A protein surface made of glycines, prolines and aliphatic side chains poses an awkward chemical problem. A binder has to cover the greasy patches while also satisfying the polar backbone exposed between them. The bacterial UPF0235 protein DMD54_11460 offered such a site, with loops bordered by helices that carried both leucines and arginines.

The target sequence: MSHPLGPPHGPGGLTARLVLHVVPRAATTAVAGRHGDAIKIRIAAPPVDGAANDELVRFLAQRLGIPRSAIRITAGESARRKTVSIGGIATAAAIRLLEGV

The starting binder, a nanobody: QVQLVESGGGVVQPGRSLRLSCAASGFTSKINFLGWYRQAPGKQRELVASIIVRYDVSNYADSVKGRFTISRDNSKNTMYLQMNSLKPEDTAVYYCATFMPNRGREYMYWGQGTQVTVSS

Folding the sequences together gives this model.
């Protein structure tokens, strides 16, 4: 019954690291280009009680085909600029999938 | 009911090759993620290669890039790991794994593992 959820994180593991700029209170959740060196993501959730962060994780998991448990916000949990770790995919591949049409 | 079975492990000399197979059965949902993990004695289990099925995108850990190739055959519901230029540090139990949602949660499904030993 009990299973480890998602790929492991850590040194030697296959993990992407993304820098994101999150804009909450949007009508739909979507990638919206770049904000400096960060990928801009509009989030269809208010910035309260972790709702925006939960929606960000849901969106990334769905978009990338990666389990939610493999995605962690590693910096900027309360900020618009966030760093996210994603197990199971290389950084370049994650960027391509998020920015592709 | 869900079952993953690895095969193809063995004892080989450094520089040789092995091909691991993972046969999957009993899945009721589409498999979204396929991975080969390994665990050496006293170490954490690590992901060395993956396929993101939706996009058919393969990814590799730096320690195996250029030496290992993950692939799959959808008609046989089988995944493979071709391991070339094997080194002693590749010695580990190798597991195939997948995930799929079940009852609103995400579950990883693991095989029982196959031993790969690289020694002179």
């Amino acid at each position: 019954m009990s299973h480890p959820l998602g790929p492991p994180h850590g040194p030697g593991g296959l993990t992407a690291r993304l820098v994101l700029h999150v804009v909450p209170r949007a009508a739909t959740t979507a990638v919206a280009g770049r904000h400096g060196d960060a990928i801009k993501i509009r989030i269809a959730a208010p910035p309260v009680d972790g709702a925006a962060n939960d929606e960000l994780v849901r969106f990334l998991a769905q978009r990338l085909g990666i389990p939610r448990s493999a995605i962690r916000i590693t910096a900027g949990e309360s900020a618009r600029r966030k760093t996210v770790s994603i197990g199971g995919i290389a950084t370049a591949a994650a960027i391509r999938l998020l920015e592709g049409v | 009911q869900v079952q993953l079975v690895e095969s193809g492990g063995g004892v080989v000399q450094p520089g040789r090759s092995l091909r691991l197979s993972c046969a999957a059965s009993g899945f009721t949902s589409k498999i979204n993620f396929l991975g080969w993990y390994r665990q050496a004695p006293g170490k954490q289990r690590e992901l060395v290669a993956s396929i993101i099925v939706r996009y058919d995108v393969s990814n590799y850990a730096d320690s195996v890039k250029g030496r290992f190739t993950i692939s799959r055959d959808n008609s046989k519901n089988t995944m493979y790991l071709q391991m070339n230029s094997l080194k002693p540090e590749d010695t580990a139990v190798y597991y195939c794994a997948t995930f799929m949602p079940n009852r609103g949660r995400e579950y990883m499904y693991w095989g029982q593992g196959t031993q790969v030993t690289v020694s002179s």

All structures and outcomes described here were computed, and none was measured in an experiment. Residues are numbered sequentially along each chain, without an antibody numbering scheme.

In the starting model, the binder's Phe33, in CDR1, lay against target Ile66 and Gly88. In CDR2, Ser50, Arg54, Tyr55 and Asn59 hydrogen-bonded to the target's backbone. CDR3 reached target Ile66 through Ser69, while framework residues Tyr37 and Leu47 met the target's N-terminal stretch. Each mutant was built from, and compared with, the best design so far, called the reference.

With arginine in place of Glu106, in CDR3, the mutant ranked far worse. The glutamate had rested on target Pro67 and Arg68 and hydrogen-bonded to the backbone of Arg68 and Ser69. The mutant could not be placed reliably on the target. Arginine plausibly failed because it cannot accept those hydrogen bonds and brings positive charge toward another arginine.

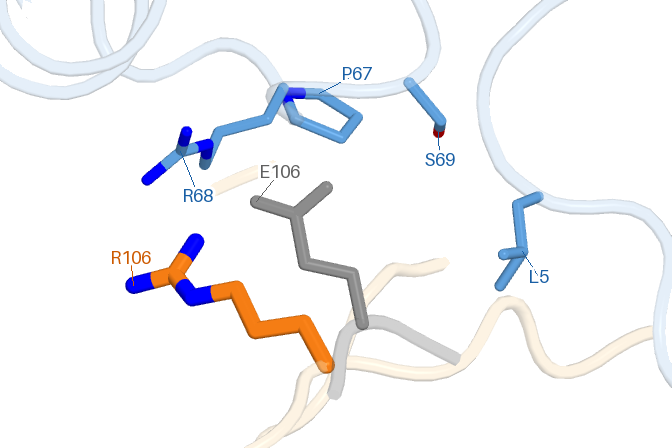
Arginine (orange) in place of binder Glu106 (gray), overlaid on the reference pose, with target Leu5, Pro67, Arg68 and Ser69 in blue. Only one of the repeated predictions is pictured each time, with dashes for its possible hydrogen bonds; the discussion ignores those that don't recur across predictions.

Threonine in place of Tyr107, the next CDR3 residue, left predicted affinity about the same. Neither side chain made a lasting contact with the target, so the ring apparently contributed little there. The starting design remained the reference.

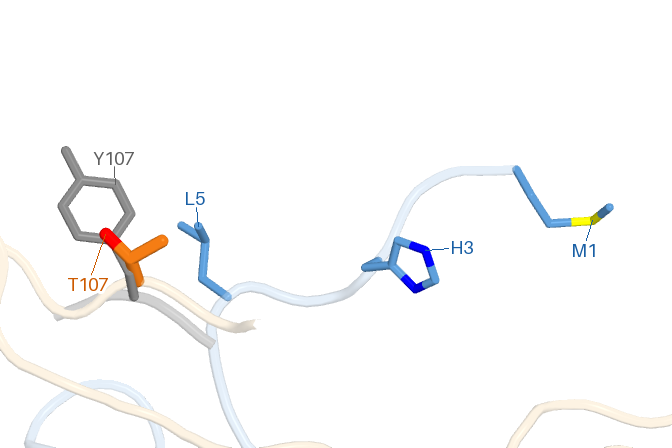
Threonine in place of binder Tyr107, with target Met1, His3 and Leu5.

Alanine in place of Tyr107 also ranked level with the reference. It had no steady partner either, and although binder Ile52 lost its packing against target Ile89, that carried no evident cost.

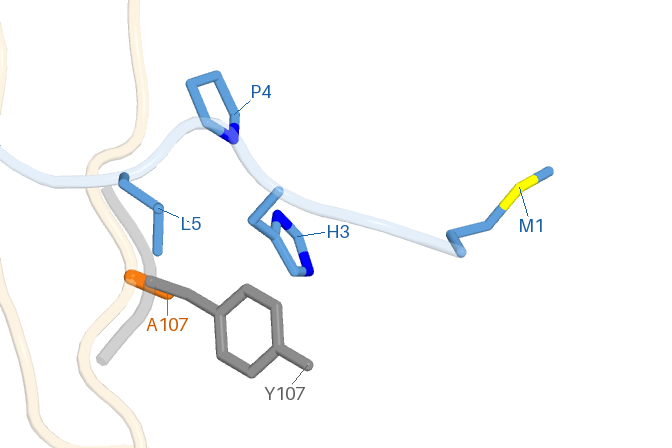
Alanine in place of binder Tyr107, with target Met1, His3, Pro4 and Leu5.

Tyrosine in place of Phe33, together with asparagine in place of Tyr107, was computed to be strongly unfavorable. No dependable binding geometry emerged. Phe33 had covered target Ile66 and Gly88, whereas position 107 had tolerated other changes, so suspicion fell on the added hydroxyl at 33, though this pair could not establish it.

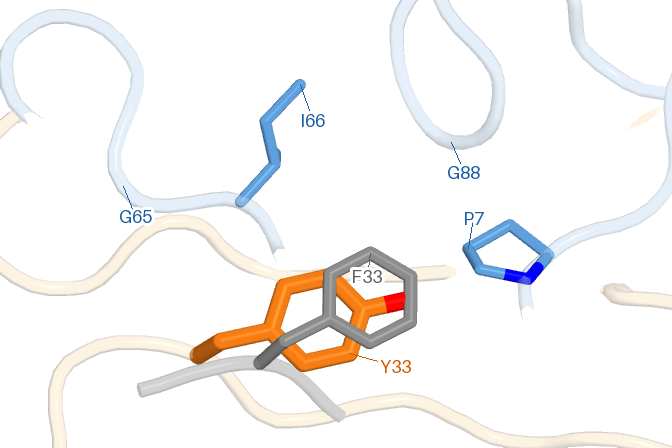
Tyrosine in place of binder Phe33, with target Pro7, Gly65, Ile66 and Gly88.

Serine in place of Tyr107 made no appreciable difference in silico. Like the tyrosine, it did not engage the target consistently. A backbone-to-backbone hydrogen bond appeared between binder Leu47 and target Leu14, but the reference stayed as it was.

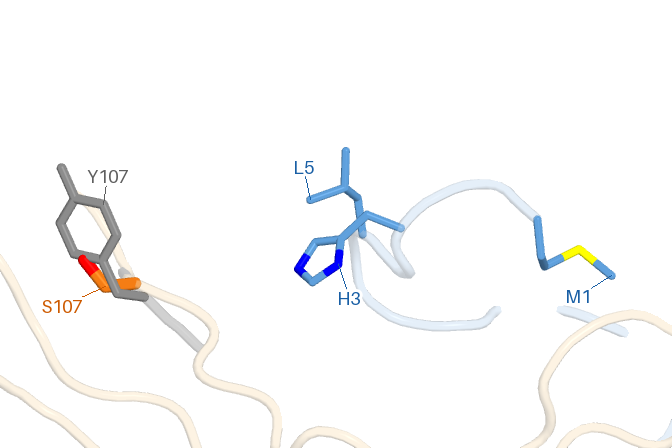
Serine in place of binder Tyr107, with target Met1, His3 and Leu5.

A mutant carrying tyrosine in place of Phe33 and aspartate in place of Asn59 underperformed badly in silico, and its position on the target was uncertain. Asn59 had touched target Leu14 and Ile89 and hydrogen-bonded to the backbone of Ala90. Aspartate would put a charge in that largely nonpolar setting, but its effect could not be separated from the tyrosine's.

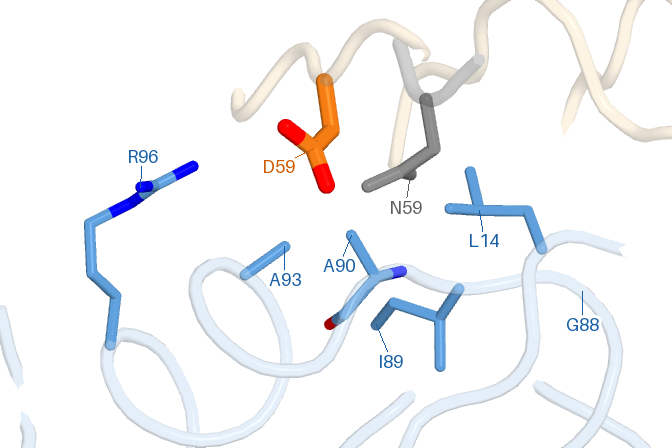
Aspartate in place of binder Asn59, with target Leu14, Gly88, Ile89, Ala90, Ala93 and Arg96.

Valine in place of Ile52, in CDR2, plus aspartate in place of Glu106 gave much lower predicted affinity and no trustworthy model of the complex. Each substitution kept the chemistry but removed a carbon. Ile52 had reached target Ile66 and Ile89, and Glu106 the backbone of target Arg68 and Ser69, so either replacement may have fallen short of its partners.

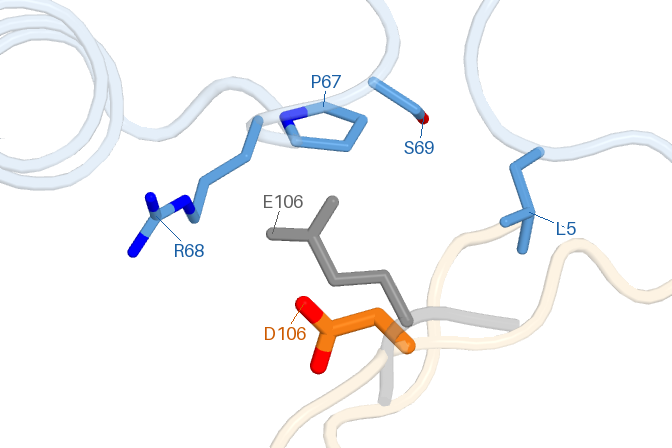
Aspartate in place of binder Glu106, overlaid on the reference pose, with target Leu5, Pro67, Arg68 and Ser69.

With valine in place of Phe99 and lysine in place of Arg105, both in CDR3, the ranking hardly moved. Valine kept the phenylalanine's contact with target Pro67 but lost Ile66, while binder Phe33 gained a contact with Pro67, perhaps compensating. Position 105 had no regular partner before or after. Neither substitution was kept.

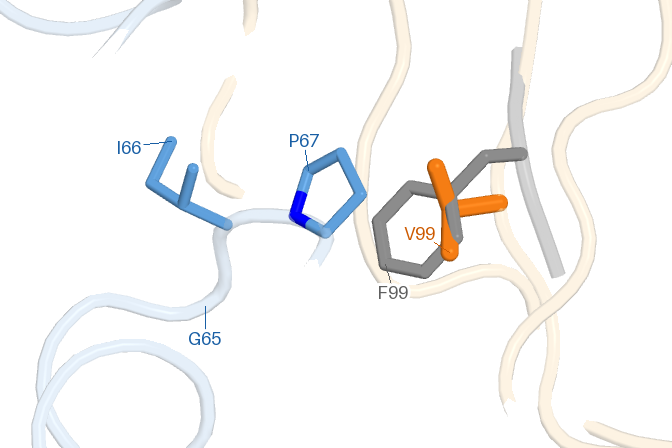
Valine in place of binder Phe99, with target Gly65, Ile66 and Pro67.

Glutamine in place of Asn32, in CDR1, improved the modelled interface, and this mutant became the reference. Glutamine carries the same amide on a longer arm, yet both residues only grazed target Gly65, so the contacts did not explain the gain.

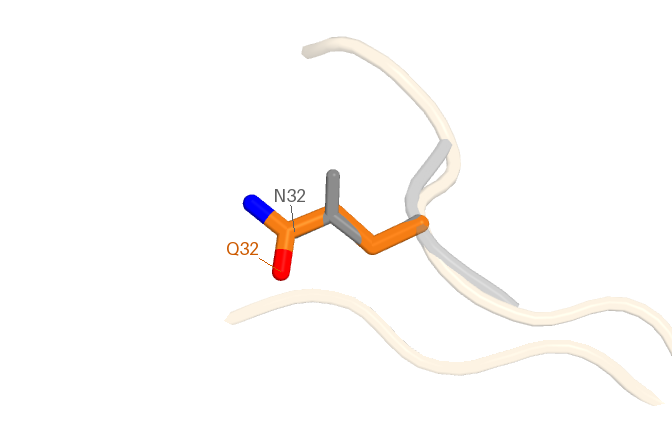
Glutamine in place of binder Asn32, with no target residue close enough to draw.

Isoleucine in place of Asn102, in CDR3, outperformed that reference in silico and was carried forward alongside Gln32. Neither residue held a steady contact with the target. Elsewhere, binder Phe33, Tyr37 and Met108 lost contact with target Pro7, Pro8 and Gly6, respectively. A branched side chain might have altered the loop's preferred shape, but that is conjecture.

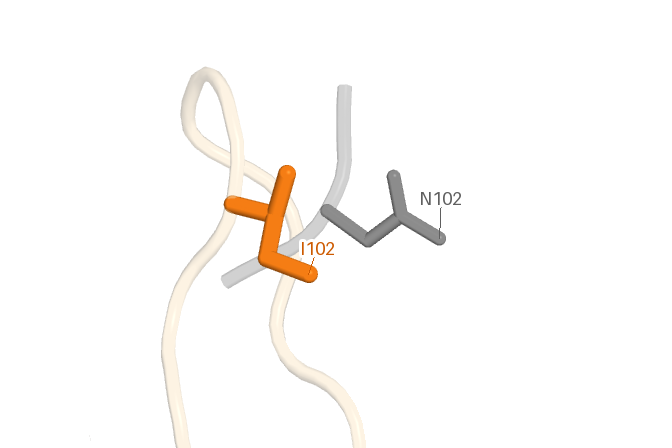
Isoleucine in place of binder Asn102, with no target residue near enough to show.

Methionine in place of Phe99 ranked worse. It retained target Pro67 and lost Ile66, as valine had done without penalty, so that loss alone was an unlikely cause. This time the binder shifted, gaining contacts with target Leu14 and Gly65, while target Arg68 lost its salt bridge to binder Glu106 and its hydrogen bond to the backbone of binder Gly104. The flexible methionine may have supported CDR3 less well.

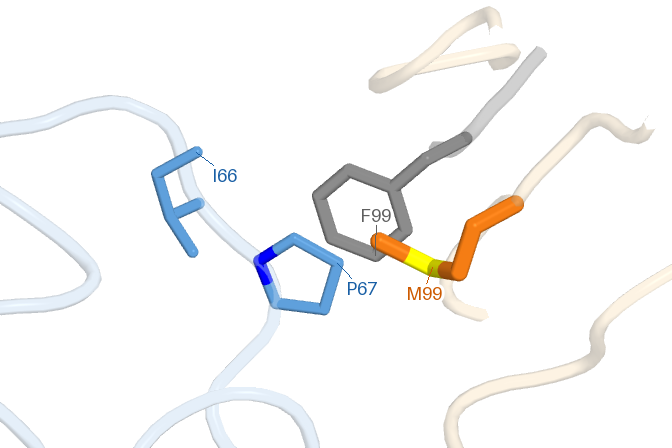
Methionine in place of binder Phe99, with target Ile66 and Pro67.

With proline in place of Tyr55, the modelled interface deteriorated sharply. The tyrosine had hydrogen-bonded to the backbone of target Arg63 and lain against Leu64 and Leu97; proline kept only Leu97. Binder Val57 also picked up that leucine, but binder Arg54 lost its bond to the backbone of target Gln62. Proline's short ring probably could not span this patch, and may have constrained CDR2.

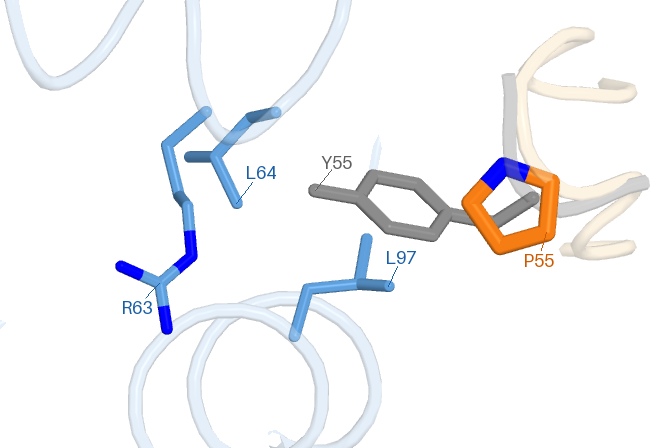
Proline in place of binder Tyr55, with target Arg63, Leu64 and Leu97.

Tyrosine in place of Phe33, now on its own, was computed to be highly unfavorable. Phenylalanine had contacted target Leu5, Ile66 and Gly88, whereas tyrosine held only Gly88 as the binder moved. New contacts from binder Tyr37 to target Pro8 and binder Ile52 to target Gly65 did not make up for it. This nonpolar spot seemed to accommodate a hydroxyl poorly.

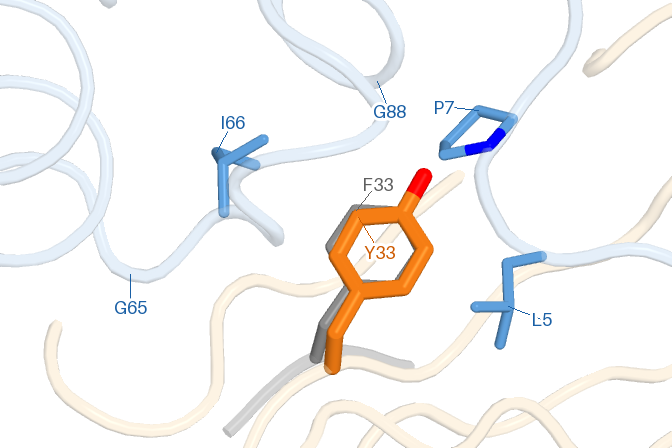
Tyrosine in place of binder Phe33, with target Leu5, Pro7, Gly65, Ile66 and Gly88.

Arginine in place of Lys30, in CDR1, combined with arginine in place of Pro101, in CDR3, gave higher predicted affinity, and both entered the reference. Position 30 had no stable contact in either form, nor had Pro101. Arg101, however, lay against target Ala61 and hydrogen-bonded to Gln62 and to the backbone of Ala61 and Ile66, despite the like charge of target Arg68 nearby.

Binder Gln32 and Phe99 also settled against target Gly65, and binder Val57 against target Leu97. In exchange, binder Ile52, Arg54 and Gly104 lost their respective interactions with target Ile66, Gln62 and Arg68. Arginine's long reach and hydrogen-bond donors suit exposed carbonyls, making Arg101 a plausible explanation, although neither substitution was tested alone.

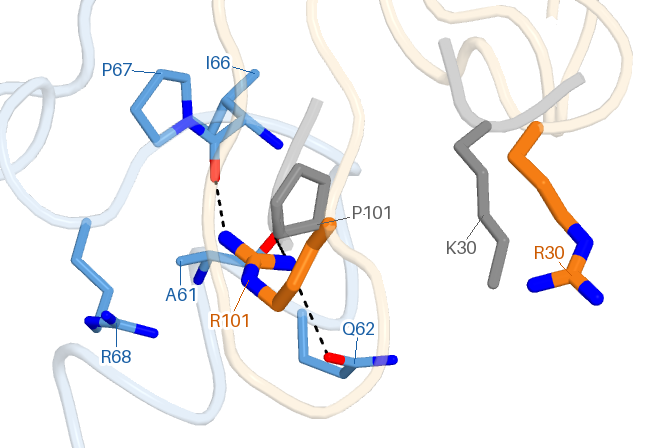
Arginines in place of binder Pro101 and Lys30, with target Ala61, Gln62, Ile66, Pro67 and Arg68.

Tyrosine in place of Phe33 with tryptophan in place of Tyr55 ranked far below the updated reference. Tyr33 gained a hydrogen bond to the backbone of target Gly88 but lost Leu5. Trp55 preserved the interactions with target Arg63 and Leu97 and added Val101. Binder Arg54 and Gly104 recovered their hydrogen bonds, while Gln32 and Phe99 came away from target Gly65. With Tyr33 present, the tryptophan's own effect remained unknown.

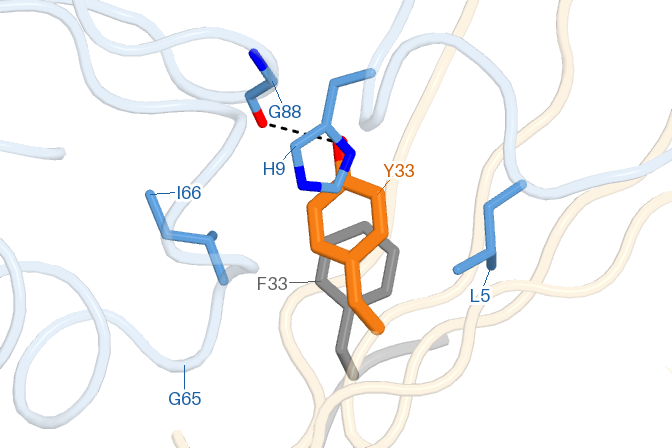
Tyrosine in place of binder Phe33, with target Leu5, His9, Gly65, Ile66 and Gly88.

Tyrosine in place of Phe33 alone, on this same reference, again lowered predicted affinity greatly. Yet it kept target Leu5, Ile66 and Gly88, added Pro7 and hydrogen-bonded to the Gly88 backbone, while binder Gln32 lost target Gly65. These contacts did not account for so large a drop. Perhaps stripping water from the hydroxyl cost more than its new bond returned.

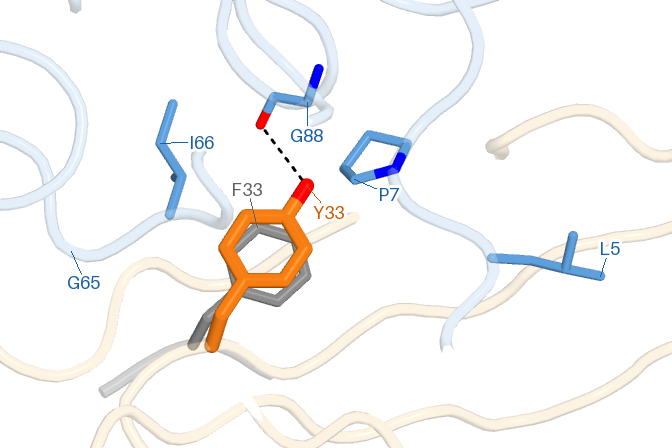
Tyrosine in place of binder Phe33, shown with target Leu5, Pro7, Gly65, Ile66 and Gly88.

Phenylalanine in place of Ser50 and proline in place of Ile52, both in CDR2, underperformed severely in silico, leaving no convincing placement on the target. Ser50 had hydrogen-bonded to the backbone of target Gly88, while Ile52 by now only brushed target Leu64, Ile66, Gly88 and Ile89. A bulky ring lacking the hydroxyl, a proline distorting the strand, or both could have been responsible.

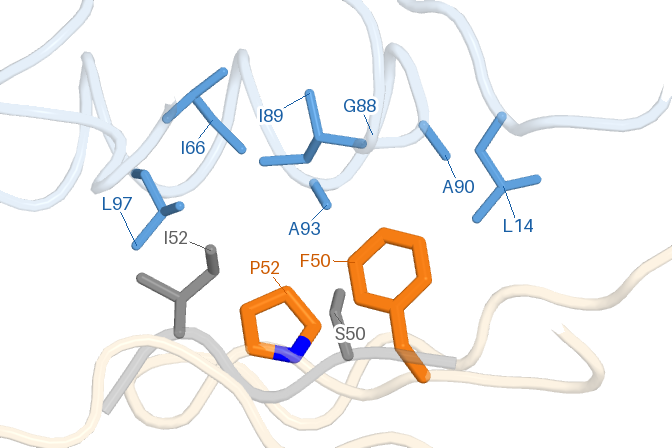
Phenylalanine and proline in place of binder Ser50 and Ile52, with target residues including Leu14, Ile66, Gly88 and Ile89.

Leucine in place of Asn59 made the modelled interface deteriorate substantially. It still touched target Leu14 and Ile89 but lost both the packing and the backbone hydrogen bond at Ala90. Binder Gln32 and Val57 lost target Gly65 and Leu97, and new contacts with target Ser2, Pro7 and Arg63 did not compensate. Leucine is close to asparagine in shape, which suggested that the polar amide was what mattered.

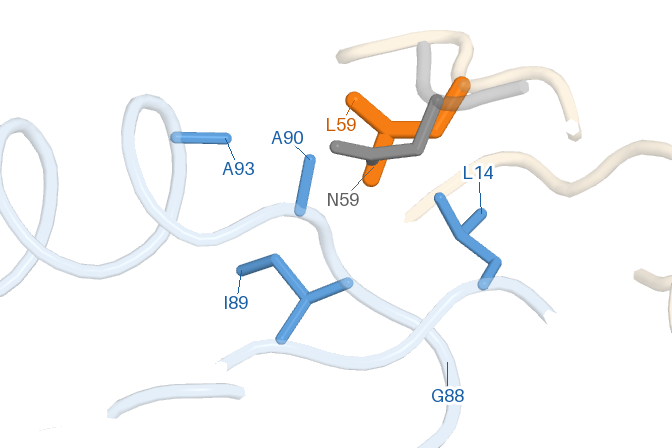
Leucine in place of binder Asn59, with target Leu14, Gly88, Ile89, Ala90 and Ala93.

The best design overall therefore carried Arg30, Gln32, Arg101 and Ile102. It ranked far better than the start, and its interface was predicted with confidence.

Its sequence: QVQLVESGGGVVQPGRSLRLSCAASGFTSRIQFLGWYRQAPGKQRELVASIIVRYDVSNYADSVKGRFTISRDNSKNTMYLQMNSLKPEDTAVYYCATFMRIRGREYMYWGQGTQVTVSS

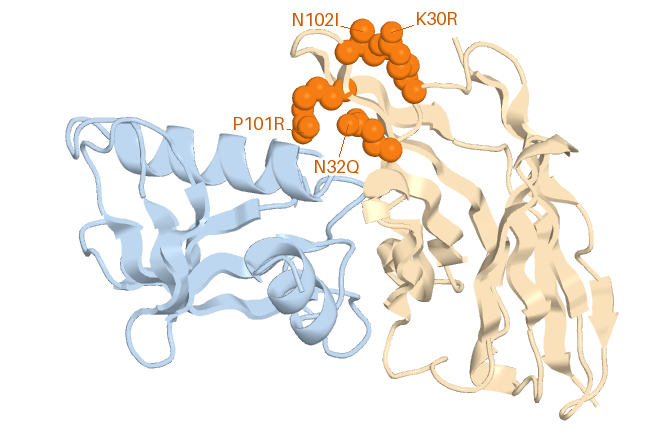
The whole final complex, with the target pale blue, the binder pale orange and the side chains that differ from the start as orange spheres.

For this target, the predictions favored a binder that paired nonpolar packing with hydrogen bonds to exposed backbone. The packing came from phenylalanine at binder position 33, over target Leu5, Ile66 and Gly88, supported by binder Leu47 and Phe99, although valine at 99 was tolerated in a double mutant. In CDR2, the favored set was a small hydroxyl at 50 for target Gly88, an amide at 59 for target Ala90, and a hydrogen-bonding aromatic at 55 for target Arg63 and Leu97. In CDR3, it was glutamate at 106 facing target Arg68, and arginine at 101, introduced together with Arg30, reaching target Ala61, Gln62 and Ile66. Binder Gln32 and Ile102 were preferred for reasons the contacts left open, while position 107 accepted several small residues.

The models argued against tyrosine at binder position 33, proline at 55, leucine at 59, methionine at 99 and arginine at 106. They also disfavored shortening 52 and 106 together, or combining bulk at 50 with proline at 52. Above all, they favored keeping the ring at 33 free of a hydroxyl and preserving the polar side chains at 55, 59 and 106 that met the target's backbone.